User: The target is a bacterial protein-tyrosine-phosphatase.

Target sequence: MESDPVTAQPAPKMILFVCSGNLCRSFMAERVFRSLSRKTGLSGVRAASAGLLDLGGADADPQAAALLREKGMEAGRHRSRALTAGMVEGADWVLVMEEAQRDEVLRRHPGAEGKVRLLKSFSAQADGAGLDIRDPHGLTPYHYRTCFAEIYFSLEGLLRCI

Starting binder: MMSKREELRKILKKAVAIQSDDPEFYSEEVDDLIFGFIAGDDPEPTEKQVKKARRLYRKAERKRRRKR

Predicted structure:
């Protein structure tokens, strides 16, 4: 019995980006994805974001929002959301920023194994480079810009798969 | 095969990886190339731009190898 030929899945209709607080990385990923989708004419794929922590609907990281605006992307109004089982169930792909976050999502939602991946795996070719996107919160502007670039190249690669 | 745009993309992704690895490898000149690429209008890059990116990447990679 070969199960593999049936693994050719249709493109996702809902992508959920997940990081720790849903203030910076997953927020940026959501907004960058929407911007790139618009530019490339991709339709029928929605994006959302959530965090492993419940921060009570906190605002986005102001440096992350500023970077989006600097690059002509909609920052908009954002309230952090804690990840729920319903969000995981409703997503076709759950894209996390770190291996530890993948492990935690799967610990909480064991049935999600087939849909949880590291976002950075979509930019990877790589040469032993780690697959974590480092949390820039509270660090220097360089850390925010590097994080943004990693997210951008990962999403560029993801769009080539859809 | 590889267009100038695709070659530049590959170079800059590697440069981002070096910067991500250690803040000591941060270079404003490299960072400007990266951020200009991901944020700019998308005209076809010139040979001069690709050559500059190669030079800067090799410099950054040499620094990383010495630290390792």
């Amino acid at each position: 019995m070969e199960s593999d030929p049936v693994t050719a899945q249709p493109a996702p209709k809902m992508i959920l980006f997940v990081c720790s607080g849903n203030l910076c990385r997953s927020f940026m990923a959501e907004r960058v994805f929407r911007s790139l989708s618009r530019k490339t004419g991709l339709s029928g794929v929605r994006a959302a974001s959530a965090g492993l922590l419940d921060l009570g609907g906190a605002d986005a990281d102001p440096q992350a929002a500023a970077l989006l605006r600097e690059k002509g992307m909609e920052a908009g109004r954002h309230r952090s959301r804690a990840l729920t089982a319903g969000m995981v169930e409703g997503a076709d792909w759950v894209l996390v920023m770190e291996e530890a976050q993948r492990d935690e999502v799967l610990r909480r939602h064991p049935g999600a194994e087939g849909k949880v991946r590291l976002l950075k795996s979509f930019s990877a070719q790589a040469d032993g480079a780690g697959l974590d996107i480092r949390d820039p919160h509270g660090l220097t502007p360089y850390h925010y810009r590097t994080c943004f670039a990693e997210i951008y190249f990962s999403l560029e690669g993801l769009l080539r798969c859809i | 095969m590889m267009s100038k745009r695709e070659e530049l993309r590959k170079i800059l992704k590697k440069a981002v990886a070096i910067q991500s690895d250690d803040p000591e490898f941060y270079s404003e000149e490299v960072d400007d190339l990266i951020f200009g690429f991901i944020a700019g209008d998308d005209p076809e890059p010139t040979e001069k731009q690709v050559k500059k990116a190669r030079r800067l990447y090799r410099k950054a990679e040499r620094k990383r190898r010495r630290k390792r």

Model: Every structure and effect described here comes from computational prediction rather than measurement.

User: In the binder, loop residue Pro23 rests on the target's Tyr142, while Phe35 in helix 2 contacts its Leu67, Lys71, Arg145 and Phe148. Do P23F and F35M make the binder less sticky?

Model: No, it is predicted to become stickier, and this design becomes the running best. Phe23 spans the target's Tyr142, His143 and Thr146, while Met35 keeps only Lys71 and Arg145. The ring's wider coverage may explain the gain, though neither change is tested alone.

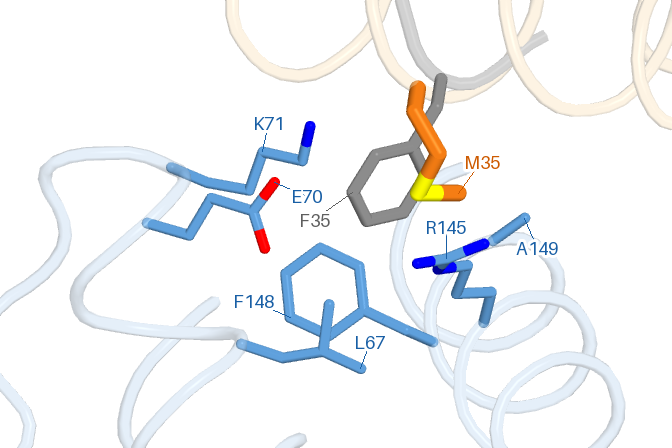
F35M beside the target's Lys71, Arg145 and Phe148, with the old side chain gray, the new one orange and target residues blue. Here and below, any dashes link polar atoms that lie close in one sampled model; the discussion ignores those that don't recur across predictions.

User: Binder Glu28 grazes the target's Tyr142, Met35 lies against its Lys71 and Arg145, and binder Arg58 has no stable partner. Should I expect E28P, M35F and R58E to leave binding intact?

Model: Yes, predicted binding is about the same, so the running best stays. Phe35 regains the target's Leu67 and Phe148, while Pro28 and Glu58 make no lasting contact. Position 35 seems to accept either hydrophobic residue.

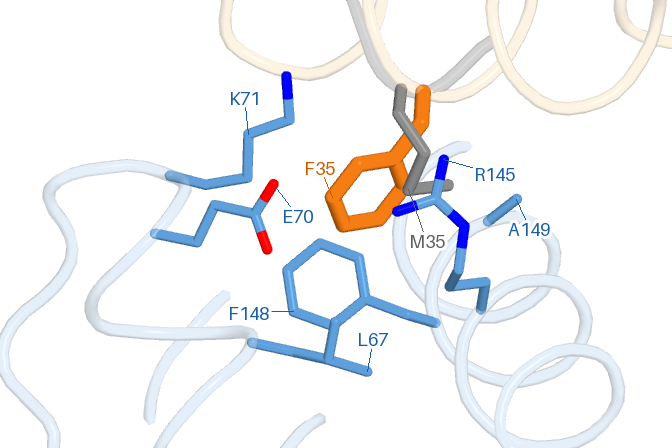
M35F near the target's Leu67, Lys71, Arg145 and Phe148.

User: In binder helix 1, Leu12 brushes the target's Phe153 and Lys13 meets its Gln125 and Phe153. In helix 2, Ala39 just reaches target Lys71. Would L12P, K13P and A39T strengthen the grip?

Model: No, the predicted grip is far weaker, with no reliable placement on the target. Proline lacks the backbone hydrogen a helix needs, so two in a row probably disrupt helix 1.

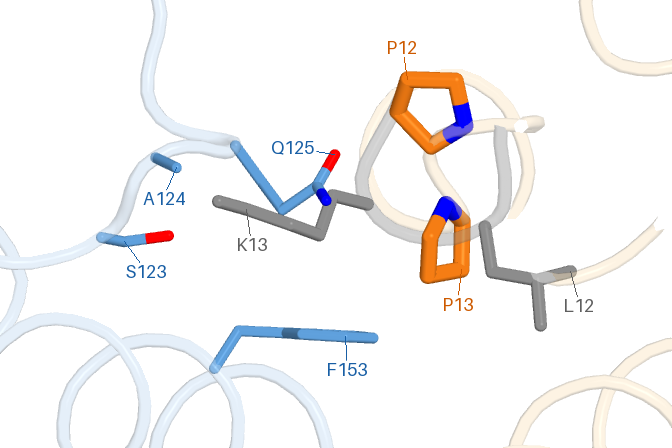
L12P and K13P with the target's Gln125 and Phe153.

User: What is the expected outcome of E28H and D41S? Binder Glu28 skims the target's Tyr142, and Asp41, in a binder loop, has no regular contact.

Model: Probably unchanged binding, and neither change is kept. Neither new residue settles against the target, suggesting these positions contribute little.

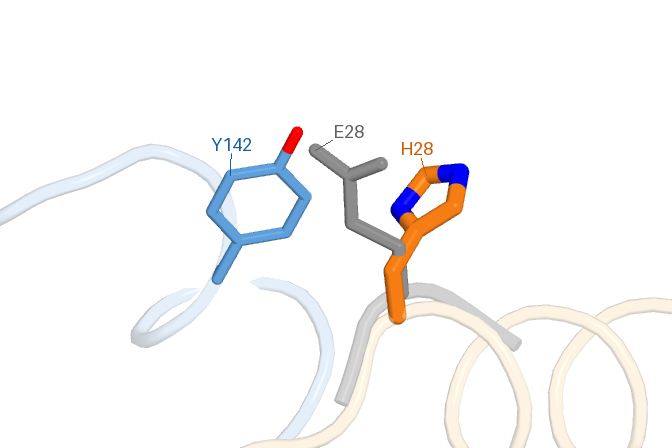
E28H near the target's Tyr142.

User: Binder Lys13 lies on the target's Gln125 and Phe153, and binder Ser20 hydrogen-bonds to target Glu150. With K13Q and S20A, is the binder less sticky?

Model: No, it is modelled as about equally sticky, so the running best stands. Gln13 keeps Phe153 and hydrogen-bonds to the backbone of target Ala124. Ala20 touches Glu150 but has no hydroxyl to bond with it. The gain and loss may cancel, or both may be minor.

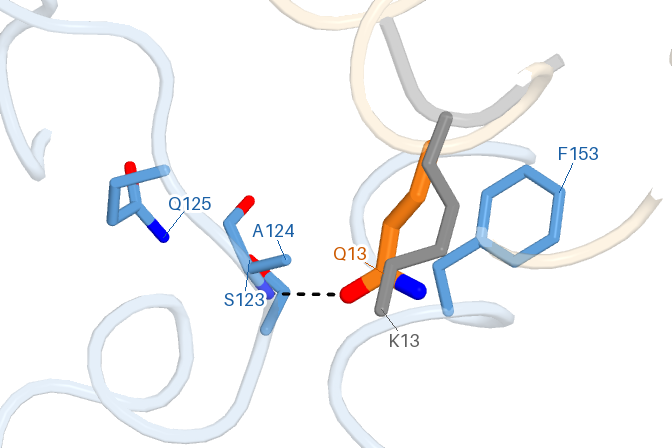
K13Q beside the target's Ala124, Gln125 and Phe153.

User: Binder Arg9 forms a salt bridge with target Glu156 and, like binder Val16 and Phe37, contacts target Phe153. Val16 also meets the target's Ala149 and Glu150, and binder Ile34 grazes Ala149. Do R9M, V16F, I34P and F37I leave binding intact or change it?

Model: They change predicted binding greatly for the worse, leaving no trustworthy bound structure. A lost salt bridge, crowding at 16, a proline in helix 2 and a missing ring at 37 could each contribute.

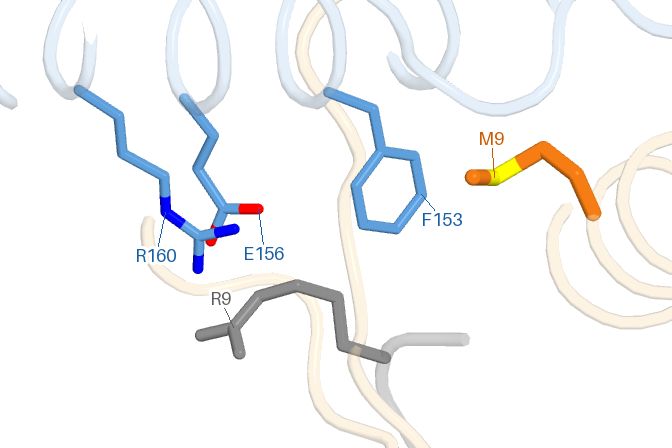
R9M, overlaid on the earlier design's pose, with the target's Phe153, Glu156 and Arg160.

User: Binder Glu6 pairs with target Arg160, while binder Val30 and, in helix 3, Arg64 and Arg65 have no stable partners. Would E6D, V30M, R64Y and R65K tighten the grip?

Model: Yes, predicted binding strengthens, making this the running best. Lys65 forms a salt bridge with target Asp127, and Tyr64 lightly touches the loop from there to Ala129. Asp6 loses the Arg160 pairing, and Met30 stays unengaged. A foothold for helix 3 is a plausible reason, but no single change can take the credit.

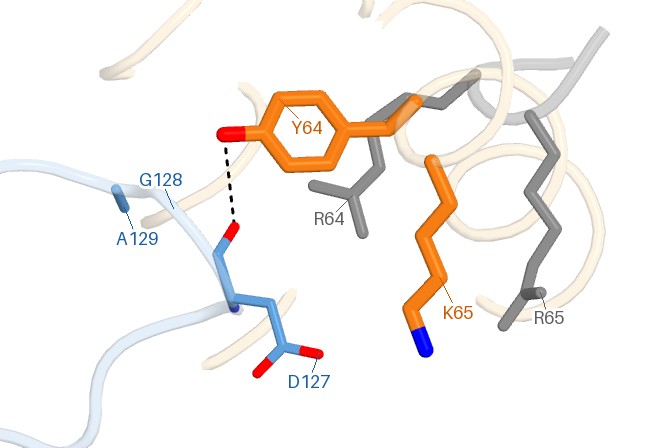
R64Y and R65K by the target's Asp127, Gly128 and Ala129.

User: Binder Leu12 and Phe37 both press on target Phe153, and binder Asp21 on target Ala129. What is the expected outcome of L12M, D21E and F37Y?

Model: Probably much diminished binding. Met12 retains Phe153, but Glu21 hardly reaches Ala129 and Tyr37 loses its hold on the target. Tyrosine's hydroxyl may be unwelcome in this hydrophobic cluster, though the other changes could share the blame.

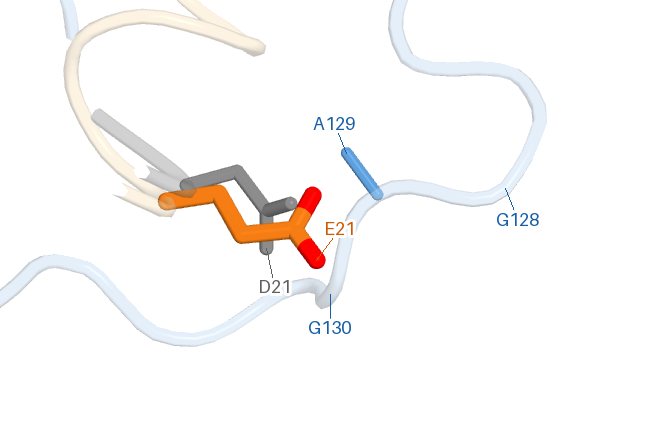
D21E near the target's Gly128, Ala129 and Gly130.

User: Binder Ile18 brushes target Ala126, and binder Lys65 pairs with target Asp127. Do I18L and K65R make the binder less sticky?

Model: No, predicted stickiness is about equal, and the running best is unchanged. Both contacts disappear, which suggests the salt bridge to Asp127 is dispensable.

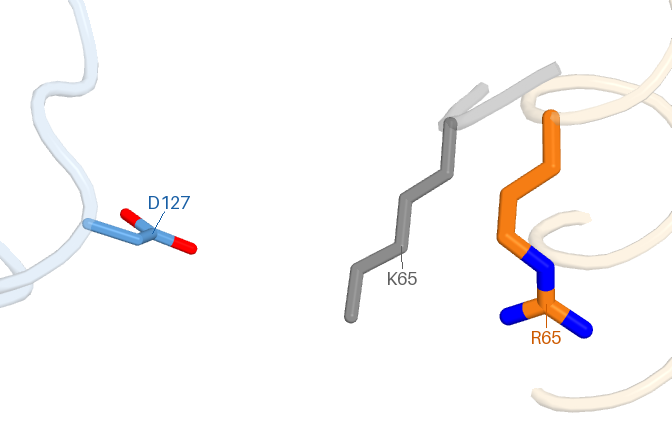
K65R near the target's Asp127.

User: Binder Phe37 contacts target Phe153, binder Ile38 sits among the target's Phe148, Ala149 and Tyr152, and the binder's terminal Arg68 touches target Gly128. Should binding stay intact with F37P, I38V and R68S?

Model: No, it is predicted to be far worse. All three positions lose contact and the binder shifts, giving up its Ser20 hydrogen bond to target Glu150. Shrinking two hydrophobic anchors, with a proline in helix 2, probably unseats it.

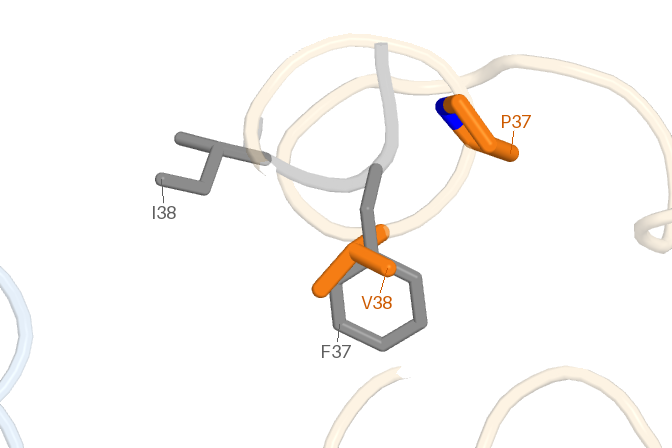
I38V and F37P, with the old binder overlaid on the new pose and no target residue near enough to draw.

User: Binder Lys13 rests on target Phe153, loop residue Tyr26 on target Tyr142, and Ile38 on the target's Phe148, Ala149 and Tyr152. Would K13R, Y26R and I38D strengthen the grip?

Model: No, the computed grip weakens sharply, and no dependable pose emerges. Burying aspartate's charge in a hydrophobic patch is a likely cost, and Arg26 also removes an aromatic partner for Tyr142.

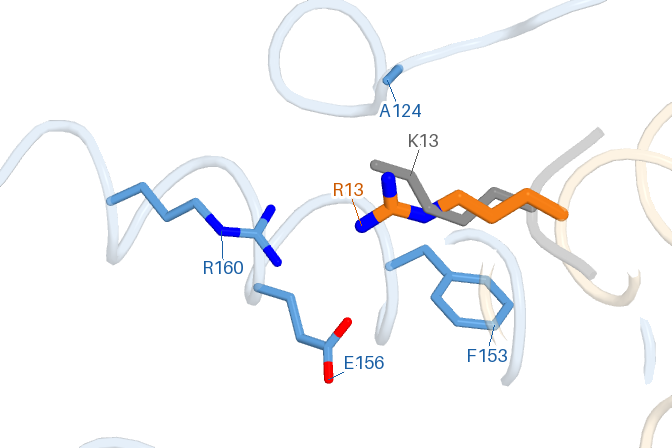
K13R with the target's Ala124, Phe153, Glu156 and Arg160.

User: What outcome is expected from K13M and R68A, given that binder Lys13 touches target Phe153 and binder Arg68 touches target Gly128?

Model: Probably unchanged binding, so neither is carried forward. Met13 lies along the target's Ser123, Ala124 and Phe153, while Ala68 loses contact. Neither positive charge appears essential.

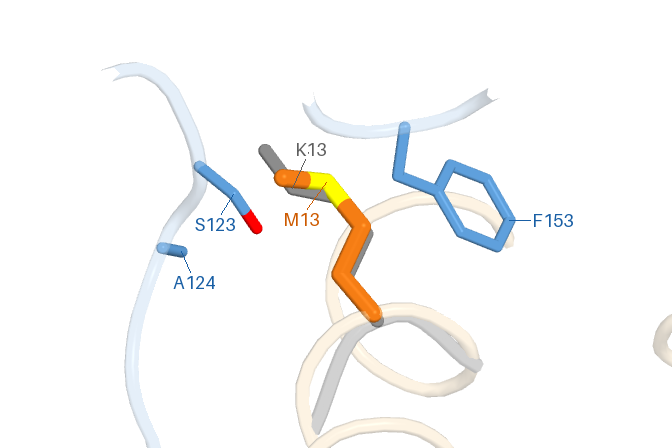
K13M beside the target's Ser123, Ala124 and Phe153.

User: Binder Ala17 grazes the target's Ala126 and Ala129, Phe23 covers its Tyr142, His143 and Thr146, and binder Asp31 forms a salt bridge with target Arg145. Is the binder less sticky with A17E, F23M and D31I?

Model: Yes, far less sticky in the prediction. Glu17 hydrogen-bonds to the backbone of target Ala124, but Met23 keeps only Thr146. Ile31 touches the target's Tyr142, Arg145 and Thr146, and binder Asp32 takes over the salt bridge. These new contacts apparently cannot replace the ring and the original charge pair.

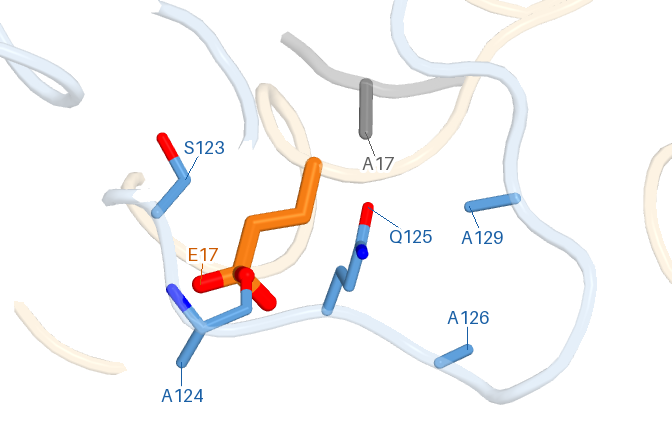
A17E near the target's Ala124, Gln125 and Ala126.

User: Binder Asp31 pairs with target Arg145, and binder Arg68 lies against target Gly128. Should I expect D31E and R68Q to preserve binding or change it?

Model: Change it for the worse, according to the prediction. Glu31 touches Arg145 without a salt bridge, and Gln68 loses contact. Since an earlier design tolerates losing Arg68, Glu31 is the likelier cause: its charge is the same, but its extra length may spoil the geometry.

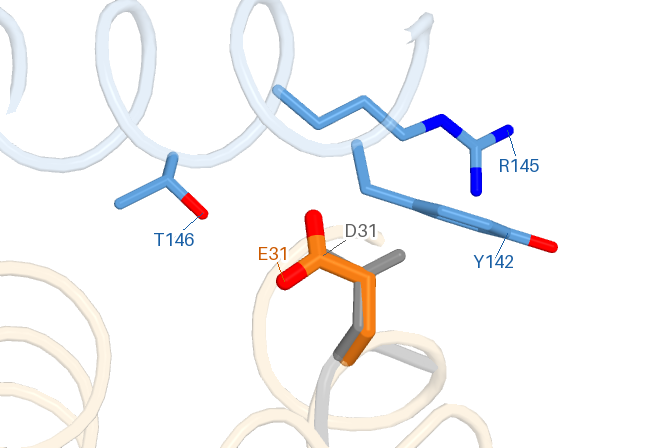
D31E with the target's Tyr142, Arg145 and Thr146.

User: Binder Glu28 now hydrogen-bonds to target Tyr142, Met35 contacts the target's Lys71 and Arg145, and Ile38 meets its Phe148, Ala149 and Tyr152. Would E28G, M35T and I38F improve the grip?

Model: No, the modelled grip is much weaker. Gly28 loses contact, and Thr35 keeps only a backbone hydrogen bond to Lys71. Phe38 adds the target's Lys71 and Phe153, yet binder Val16 leaves Phe153 and Phe23 leaves Tyr142. The larger ring may wedge the surfaces apart, while glycine and threonine may loosen helix 2.

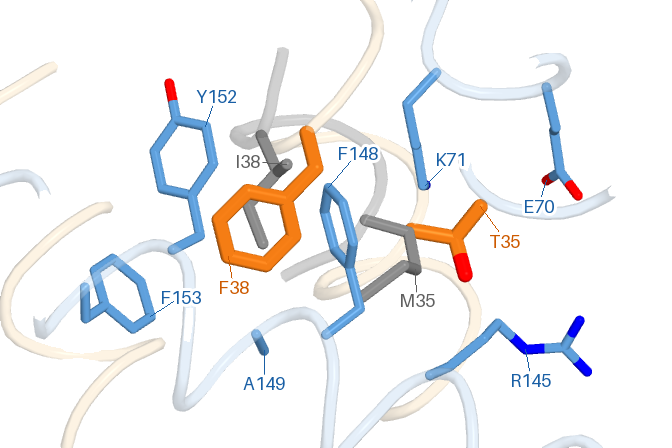
I38F and M35T among the target's Lys71, Arg145, Phe148, Tyr152 and Phe153.

User: Binder Lys13 touches target Phe153, binder Ala39 skims the target's Lys39 and Lys71, and Lys51 in helix 3 has no stable partner. What is the expected outcome of K13Q, A39D and K51E?

Model: Probably improved binding, and this becomes the running best. Gln13 again hydrogen-bonds to the backbone of target Ala124. Asp39 forms a salt bridge with Lys71 as binder Met35 lets go of it, and Glu51 stays unengaged. K13Q with S20A brings no gain, so the new bridge is a plausible contributor, though it is not isolated.

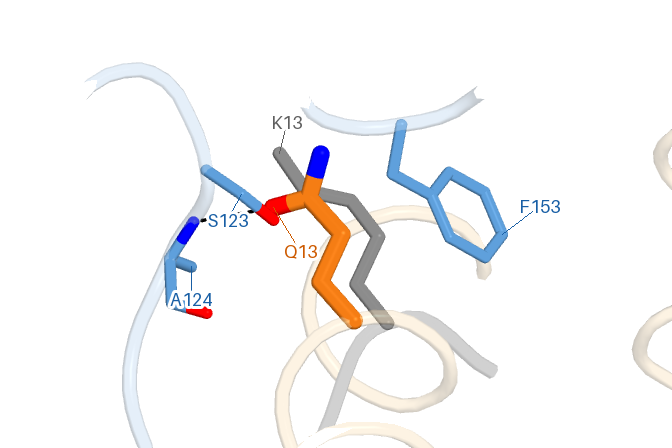
K13Q beside the target's Ser123, Ala124 and Phe153.

User: Which design is best overall?

Model: That last one, which is predicted to bind far better than the start, with a confidently modelled interface. It carries E6D, K13Q, P23F, V30M, F35M, A39D, K51E, R64Y and R65K.

Final binder: MMSKRDELRKILQKAVAIQSDDFEFYSEEMDDLIMGFIDGDDPEPTEKQVEKARRLYRKAERKYKRKR

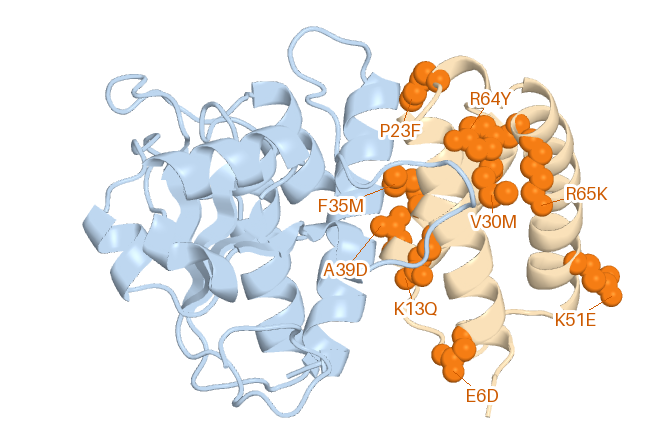
The whole final complex, with the target pale blue, the binder pale orange and side chains that differ from the start as orange spheres.

User: What does this target want from a binder?

Model: The predictions favor a closely fitted hydrophobic center: binder Leu12, Val16, Ile34 and Phe37 around target Phe153, and Ile38 against the target's Phe148, Ala149 and Tyr152. They also favor aromatic binder residues at 23 and 26 beside target Tyr142, with methionine or phenylalanine at 35.

Around that center, the favored design pairs binder Arg9 with target Glu156, Asp31 with Arg145 and Asp39 with Lys71. Binder Ser20 hydrogen-bonds to target Glu150, while Gln13 and Tyr64 bond to the target's loop backbone, although position 13 also accepts lysine or methionine.

The predictions argue against prolines in the contact stretches of the helices, replacing Phe37 or Asp31, and shrinking, enlarging or charging Ile38. Each lesson is an inference, because every design combines several changes.